The target is a bacterial GCN5-like N-acetyltransferase.

Target sequence: MGVLLKNIDKTNWTKCIFLTTDPDNNHYLLEKFVASNAVSIAQSKIERGWITKAIYDGDTIVGFAMYGYSEEKDFFEICRLMIDHKFQRQGFGKKALSLIIEEMSKNKQCSEIYISFEPENYSAKKLYEEFGFENTGKILDDEMLYCLKI

Starting minibinder sequence: STLYDILQPKFKDLFDNMSDDEEEQYQQVRKLLKEAGVPDEDIDEYEDVIRLYLDEIYAEKSPKKKKALIDHFIVVLIVFVFIVLEGNANQ

Every structure and binding outcome here is a prediction from modelled complexes, not a measurement.

## Mutant 1: position 46

The binder's Tyr46, on helix 3, hydrogen-bonds to the target's Trp13 and Lys10 backbone and rests against Trp13 and Thr14. True or false: changing tyrosine 46 to isoleucine boosts predicted affinity.

Prediction: True, affinity goes up, and the mutation is kept. Ile46 touches only Trp13, while the binder's His72 gains a hydrogen bond to target Ser36. The tyrosine's hydrogen bonds seem dispensable, though the contacts don't clearly explain the gain.

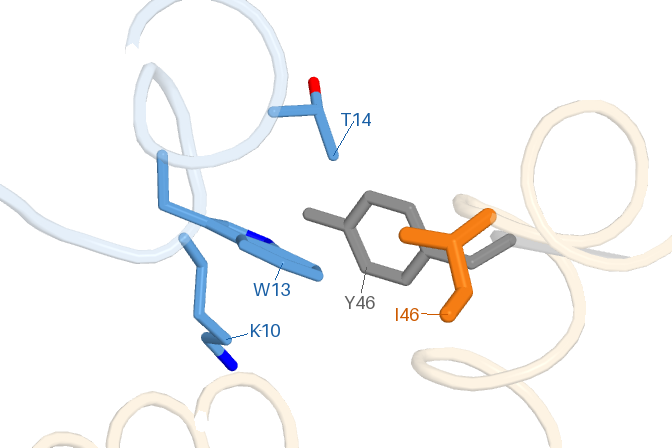
Tyrosine 46 to isoleucine, with the old side chain gray, the new one orange, and target Lys10, Trp13 and Thr14 blue. In every panel, a dashed line is a polar contact in that particular model; the text counts only contacts that most of the models share.

## Mutant 2: positions 80 and 82

On binder helix 4, Phe80 meets target Trp13 and Phe82 meets target Lys45. Is changing phenylalanine 80 to methionine and phenylalanine 82 to tyrosine likely to harm binding?

Prediction: No, it likely helps, and both carry forward. Each keeps its partner. Binder Asn88 gains a hydrogen bond to target Lys10, binder Tyr53 and Glu56 leave target Leu29, and the bond to target Ser36 disappears. Flexible methionine may fit the tryptophan better, or tyrosine may suit the lysine's polar surroundings, but their effects can't be separated.

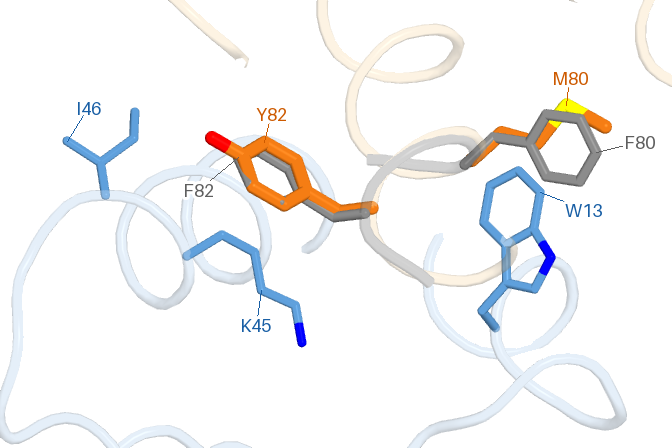
Phenylalanine 80 to methionine and phenylalanine 82 to tyrosine, with target Trp13, Lys45 and Ile46.

## Mutant 3: positions 56 and 86

The binder's Glu56 grazes target His27 and Leu30, while its Glu86 lies against target Lys45 in a salt bridge. What does changing glutamate 56 to valine and glutamate 86 to arginine do to predicted affinity?

Prediction: It reduces it sharply, and the pair is dropped. The binder can't be placed reliably, so its new contacts are unknown. A positive arginine facing Lys45 is a plausible cause, though the valine may contribute.

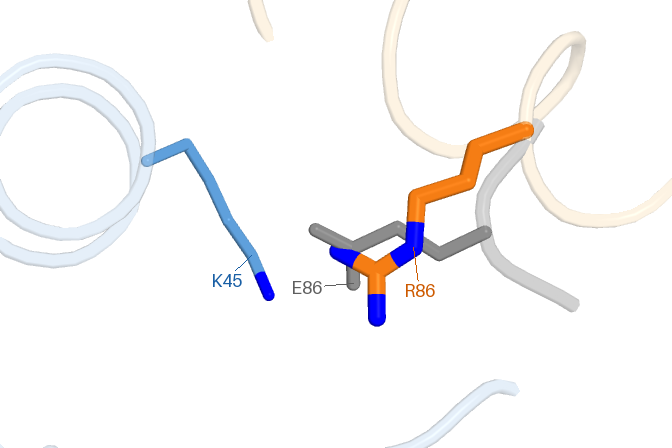
Glutamate 86 to arginine, with target Lys45.

## Mutant 4: positions 64 and 82

The binder's Lys64 has no stable target contact, and its Tyr82 leans on target Lys45. True or false: changing lysine 64 to glutamate and tyrosine 82 to leucine raises predicted affinity.

Prediction: False, affinity goes down, and neither is kept. Glu64 finds no partner. Leu82 still touches Lys45, but binder Glu86 stops packing there. Binder Asn88 also loses its bond to target Lys10, although binder Tyr53 regains target Leu29. A broad ring may support the lysine's long chain better than leucine, but the charge reversal at 64 could also matter.

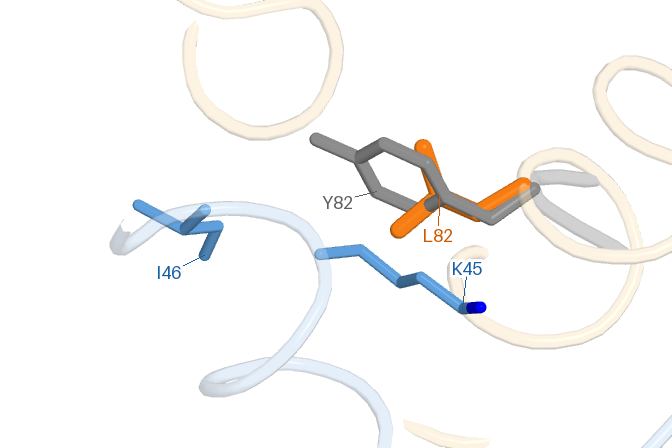
Tyrosine 82 to leucine, with target Lys45 and Ile46.

## Mutant 5: positions 46 and 52

On binder helix 3, Ile46 touches target Trp13 and Leu52 touches target Phe18. Is changing isoleucine 46 to tyrosine and leucine 52 to tyrosine likely to hurt binding?

Prediction: No, it is likely beneficial, and this becomes the best design so far. Tyr46 recovers its original contacts, Tyr52 sits against Phe18, and binder Ala68 reaches target Phe33. Since isoleucine earlier beat tyrosine at 46, the aromatic pairing at 52 is a tempting explanation, but no mutant tests it alone.

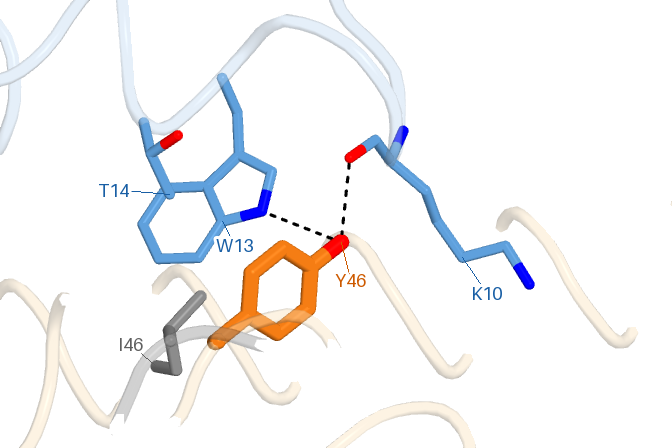
Isoleucine 46 to tyrosine, with target Lys10, Trp13 and Thr14.

## Mutant 6: positions 13 and 25

The binder's Asp13, on helix 1, and Gln25, on helix 2, make no lasting target contact. What does changing aspartate 13 to glutamate and glutamine 25 to methionine do to predicted affinity?

Prediction: It leaves it alone, and neither is adopted. Both new side chains stay off the interface, which probably explains the indifference.

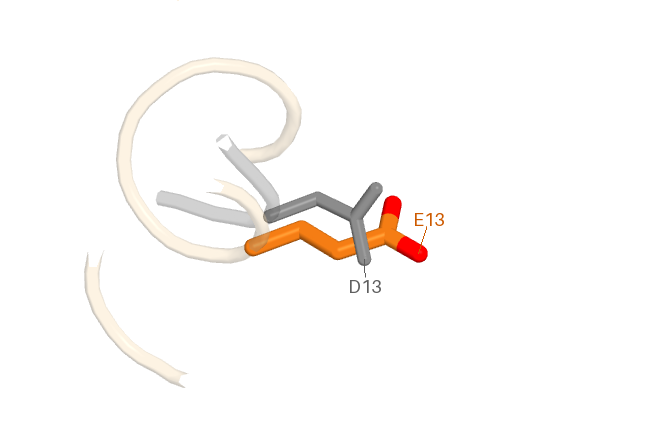
Aspartate 13 to glutamate, with no target residue close enough to draw.

## Mutant 7: position 62

Ser62 sits in a binder loop without a steady target partner. True or false: changing serine 62 to aspartate boosts predicted affinity.

Prediction: False, affinity stays level, and serine remains. Asp62 finds no partner either, so its charge presumably has little to act on.

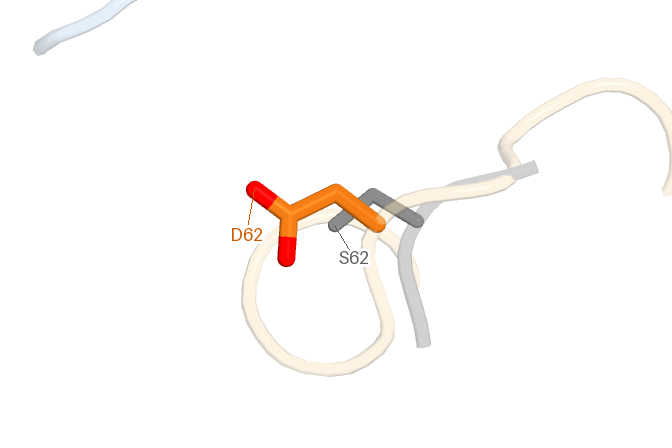
Serine 62 to aspartate, with no target residue near enough to show.

## Mutant 8: positions 4 and 83

Tyr4, on binder helix 1, covers target Ala42 and Ile46. Binder Ile83 nestles among target Asp9, Lys10 and Trp13. Is changing tyrosine 4 to glutamate and isoleucine 83 to alanine likely to harm binding?

Prediction: Yes, likely very harmful, and both are discarded. Glu4 retains only Ile46 and Ala83 only Trp13, though binder Leu69 picks up target Leu29. Both mutations remove nonpolar bulk, and glutamate puts a charge beside a greasy patch, so either could drive the loss.

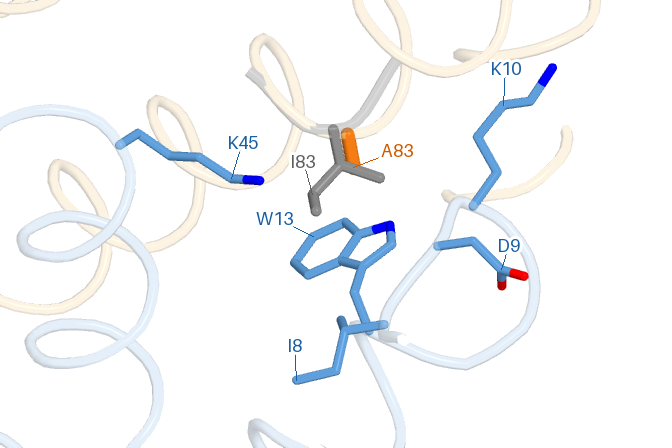
Isoleucine 83 to alanine, with target Ile8, Asp9, Lys10, Trp13 and Lys45.

## Mutant 9: positions 68 and 88

On binder helix 4, Ala68 touches target Phe33 and Asn88 hydrogen-bonds to target Lys10. What does changing alanine 68 to isoleucine and asparagine 88 to isoleucine do to predicted affinity?

Prediction: Very little, so the best design so far stands. Ile68 switches to target Leu30, and Ile88 loses steady contact. Either the hydrogen bond is worth little or the new packing offsets its loss.

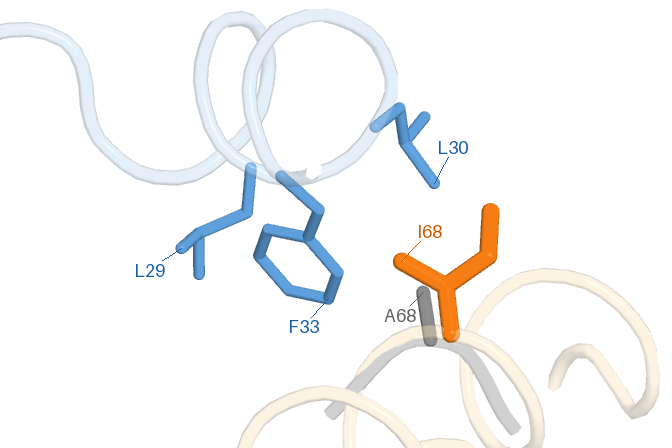
Alanine 68 to isoleucine, with target Leu29, Leu30 and Phe33.

## Mutant 10: positions 52 and 72

The binder's Tyr52 rests on target Phe18, and its His72 on target Lys32. True or false: changing tyrosine 52 to lysine and histidine 72 to methionine improves predicted affinity.

Prediction: False, affinity falls, and both are dropped. Lys52 lets go of the target, Met72 shifts to target Val34 and Val39, and binder Ala68 loses target Phe33. Charged lysine is probably a poor substitute for a ring beside Phe18, though the methionine may share the blame.

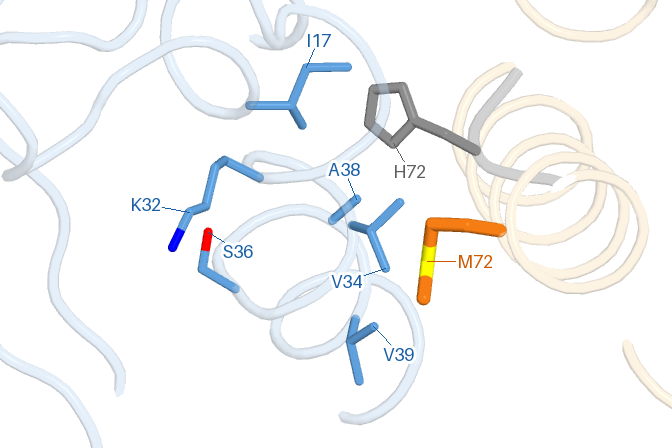
Histidine 72 to methionine, with target residues including Lys32, Val34 and Val39.

## Mutant 11: position 65

Lys65, early in binder helix 4, lies against target Leu29. Is changing lysine 65 to asparagine likely to harm binding?

Prediction: No, it is likely neutral, and lysine stays. Asn65 also reaches Leu29, suggesting that this contact needs neither length nor charge.

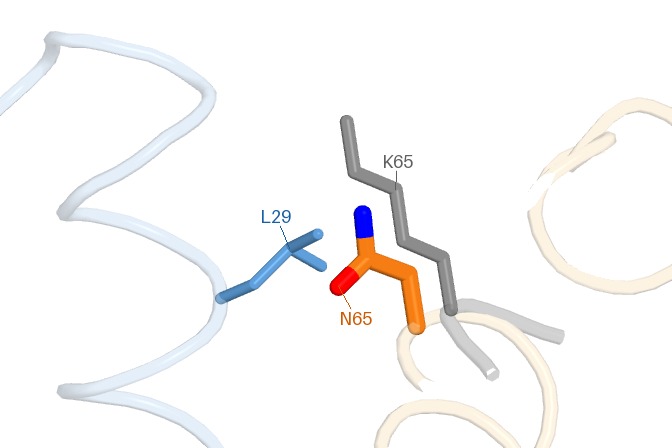
Lysine 65 to asparagine, with target Leu29.

## Mutant 12: positions 68 and 71

The binder's Ala68 contacts target Phe33, which binder Asp71 only brushes. What does changing alanine 68 to leucine and aspartate 71 to asparagine do to predicted affinity?

Prediction: It leaves it about the same, and neither is kept. Leu68 touches target Leu30 as well as Phe33, while Asn71 has no stable contact. This patch may be too peripheral to reward extra packing.

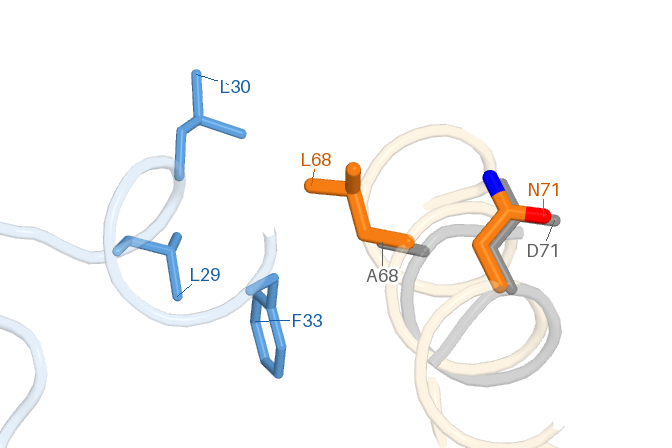
Alanine 68 to leucine and aspartate 71 to asparagine, with target Leu29, Leu30 and Phe33.

## Mutant 13: positions 46 and 80

The binder's Tyr46 and Met80 both press on target Trp13. Tyr46 also touches target Thr14 and hydrogen-bonds to Trp13 and the target's Lys10 backbone. True or false: changing tyrosine 46 to tryptophan and methionine 80 to tyrosine boosts predicted affinity.

Prediction: False, affinity drops steeply, and both are rejected. Both new rings touch Trp13, but Trp46 trades the old hydrogen bonds for one to Thr14, and binder Asn88 loses its bond to Lys10. Since isoleucine does well at 46 without hydrogen bonds, crowding around Trp13 by either larger residue seems the likelier cause.

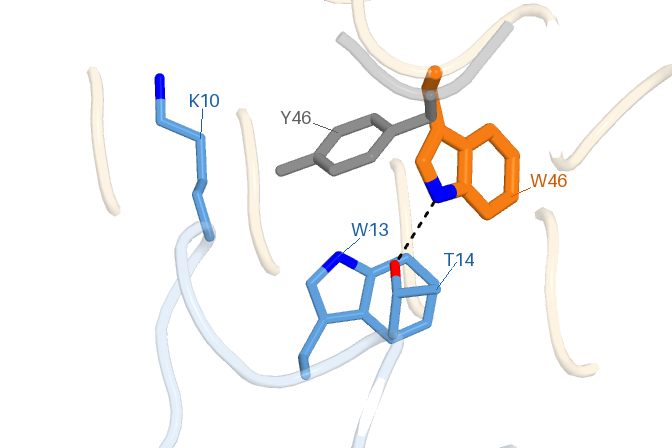
Tyrosine 46 to tryptophan, with target Lys10, Trp13 and Thr14.

## Mutant 14: positions 53 and 68

The binder's Tyr53 meets target Phe18, and its Ala68 meets target Phe33. Is changing tyrosine 53 to phenylalanine and alanine 68 to lysine likely to weaken binding?

Prediction: No, it is likely neutral, and neither carries forward. Phe53 holds on to Phe18, so the ring probably matters more than the hydroxyl. Lys68 merely skims target Leu30, and binder His72 gains a hydrogen bond to target Ser36.

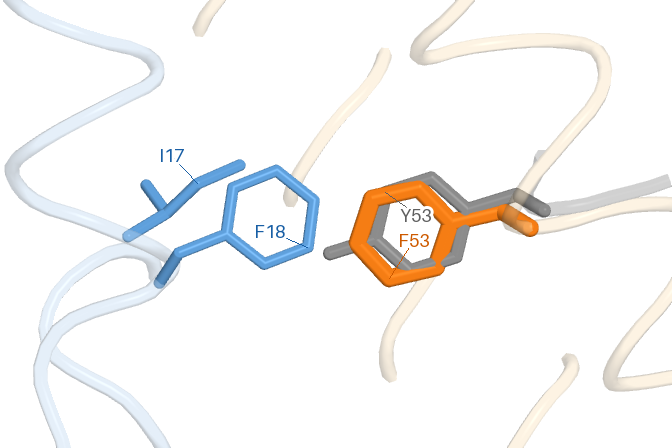
Tyrosine 53 to phenylalanine, with target Ile17 and Phe18.

## Mutant 15: positions 4 and 72

The binder's Tyr4 lies across target Ala42 and Ile46, and its His72 touches target Lys32. What does changing tyrosine 4 to phenylalanine and histidine 72 to tyrosine do to predicted affinity?

Prediction: It leaves it level, and neither is adopted. Phe4 keeps the same partners, suggesting a ring is enough. Tyr72 adds target Phe33 and Ala38, and binder Leu69 reaches target Leu29, with no evident benefit.

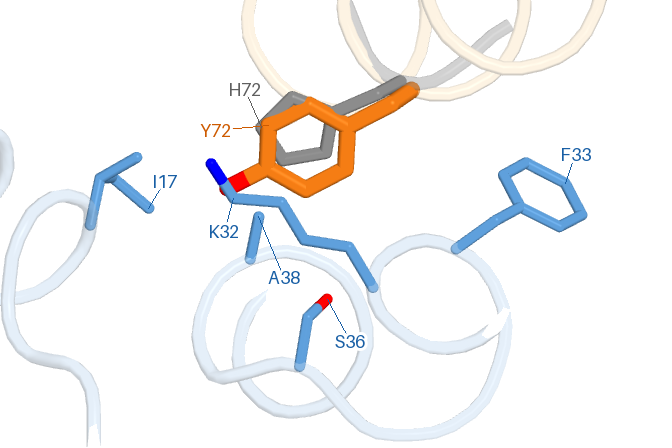
Histidine 72 to tyrosine, with target residues including Lys32, Phe33 and Ala38.

## Mutant 16: positions 46 and 52

The binder's Tyr46 hydrogen-bonds to target Lys10 and Trp13 beside Thr14, while its Tyr52 contacts target Phe18. True or false: changing tyrosine 46 to phenylalanine and tyrosine 52 to phenylalanine raises predicted affinity.

Prediction: False, affinity holds steady, and the tyrosines stay. Phe46 fits against Lys10, Trp13 and Thr14 without hydrogen bonds, and Phe52 keeps Phe18. Packing appears to count for more than either hydroxyl.

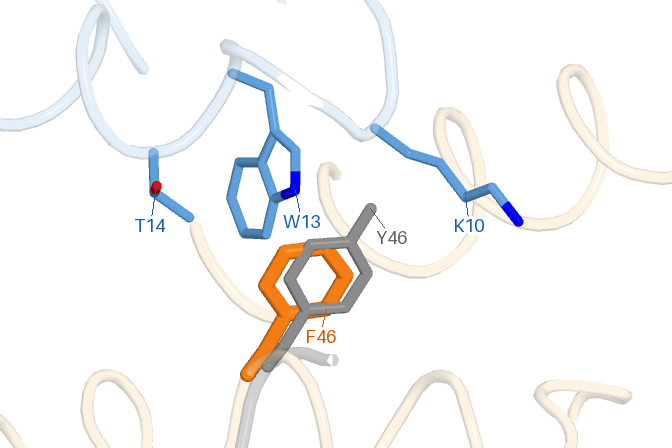
Tyrosine 46 to phenylalanine, with target Lys10, Trp13 and Thr14.

## Mutant 17: positions 79 and 88

On binder helix 4, Val79 tucks among target Trp13, Ile41 and Ala42, and binder Asn88 hydrogen-bonds to target Lys10. Is changing valine 79 to leucine and asparagine 88 to tryptophan likely to harm binding?

Prediction: Yes, likely harmful, so both are dropped. Leu79 swaps Ala42 for target Lys45, and Trp88 hardly reaches Lys10. The binder's Tyr4, Ala68 and Ile83 lose target Ala42, Phe33 and Asp9 respectively, while its His72 and Val76 gain target Ser36 and Ile17. The longer leucine may nudge the helix out of place, though the bulky tryptophan could contribute.

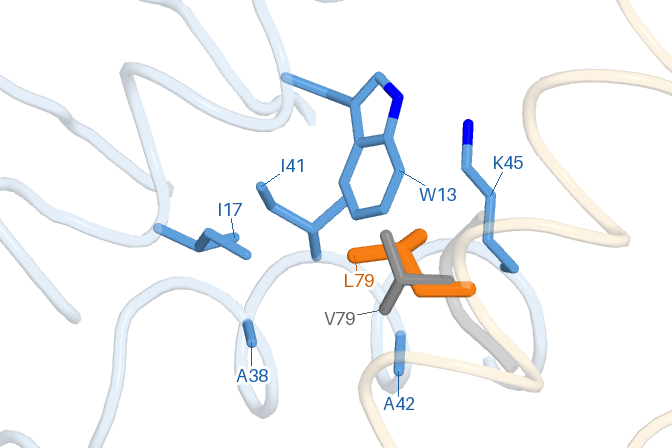
Valine 79 to leucine, with target residues including Trp13, Ile41, Ala42 and Lys45.

## Mutant 18: position 91

Gln91, at the binder's C-terminus, just grazes target Lys10. What does changing glutamine 91 to tryptophan do to predicted affinity?

Prediction: It leaves it alone, and glutamine stays. Trp91 makes no steady contact, perhaps because the tail is mobile. Binder Lys65 gains target His27, while binder Ala68 loses target Phe33.

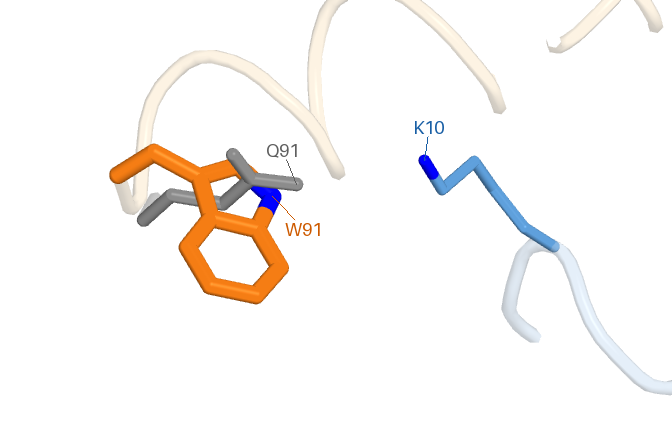
Glutamine 91 to tryptophan, with target Lys10.

## What this target wants

The best design overall is mutant 5, predicted to bind far better than the start, with a confidently modelled interface. Its net mutations are leucine 52 to tyrosine, phenylalanine 80 to methionine and phenylalanine 82 to tyrosine.

Final sequence: STLYDILQPKFKDLFDNMSDDEEEQYQQVRKLLKEAGVPDEDIDEYEDVIRYYLDEIYAEKSPKKKKALIDHFIVVLIVMVYIVLEGNANQ

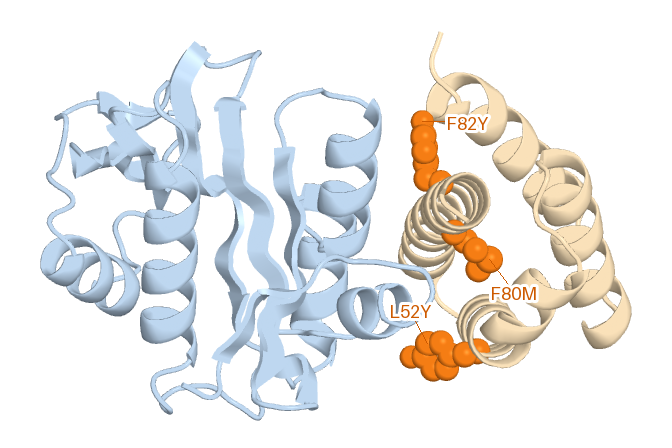
The final complex, with the target pale blue, the binder pale orange, and side chains that differ from the start as orange spheres.

The predictions favor snug nonpolar packing around target Trp13, supplied by the binder's Val76, Val79, Met80 and Ile83, with tyrosine, phenylalanine or isoleucine at 46. They favor rings at binder positions 52 and 53 against target Phe18, and at 4 against target Ala42 and Ile46, with hydroxyls apparently optional. Target Lys45 is best served by the binder's aromatic Tyr82 and acidic Glu86. Binder Asp42 forms a salt bridge with target Lys10, though, like Val76, it is never varied.

Most of the warnings come from paired mutations, so individual blame is uncertain. Still, the predictions argue against oversized side chains at binder positions 46, 79 and 80, shrinking 83, losing the ring at 82, placing charges at 4 or 52, and making 86 positive. The mutations tried at 13, 25, 62, 65, 68, 71 and 91 leave predicted binding about where it is.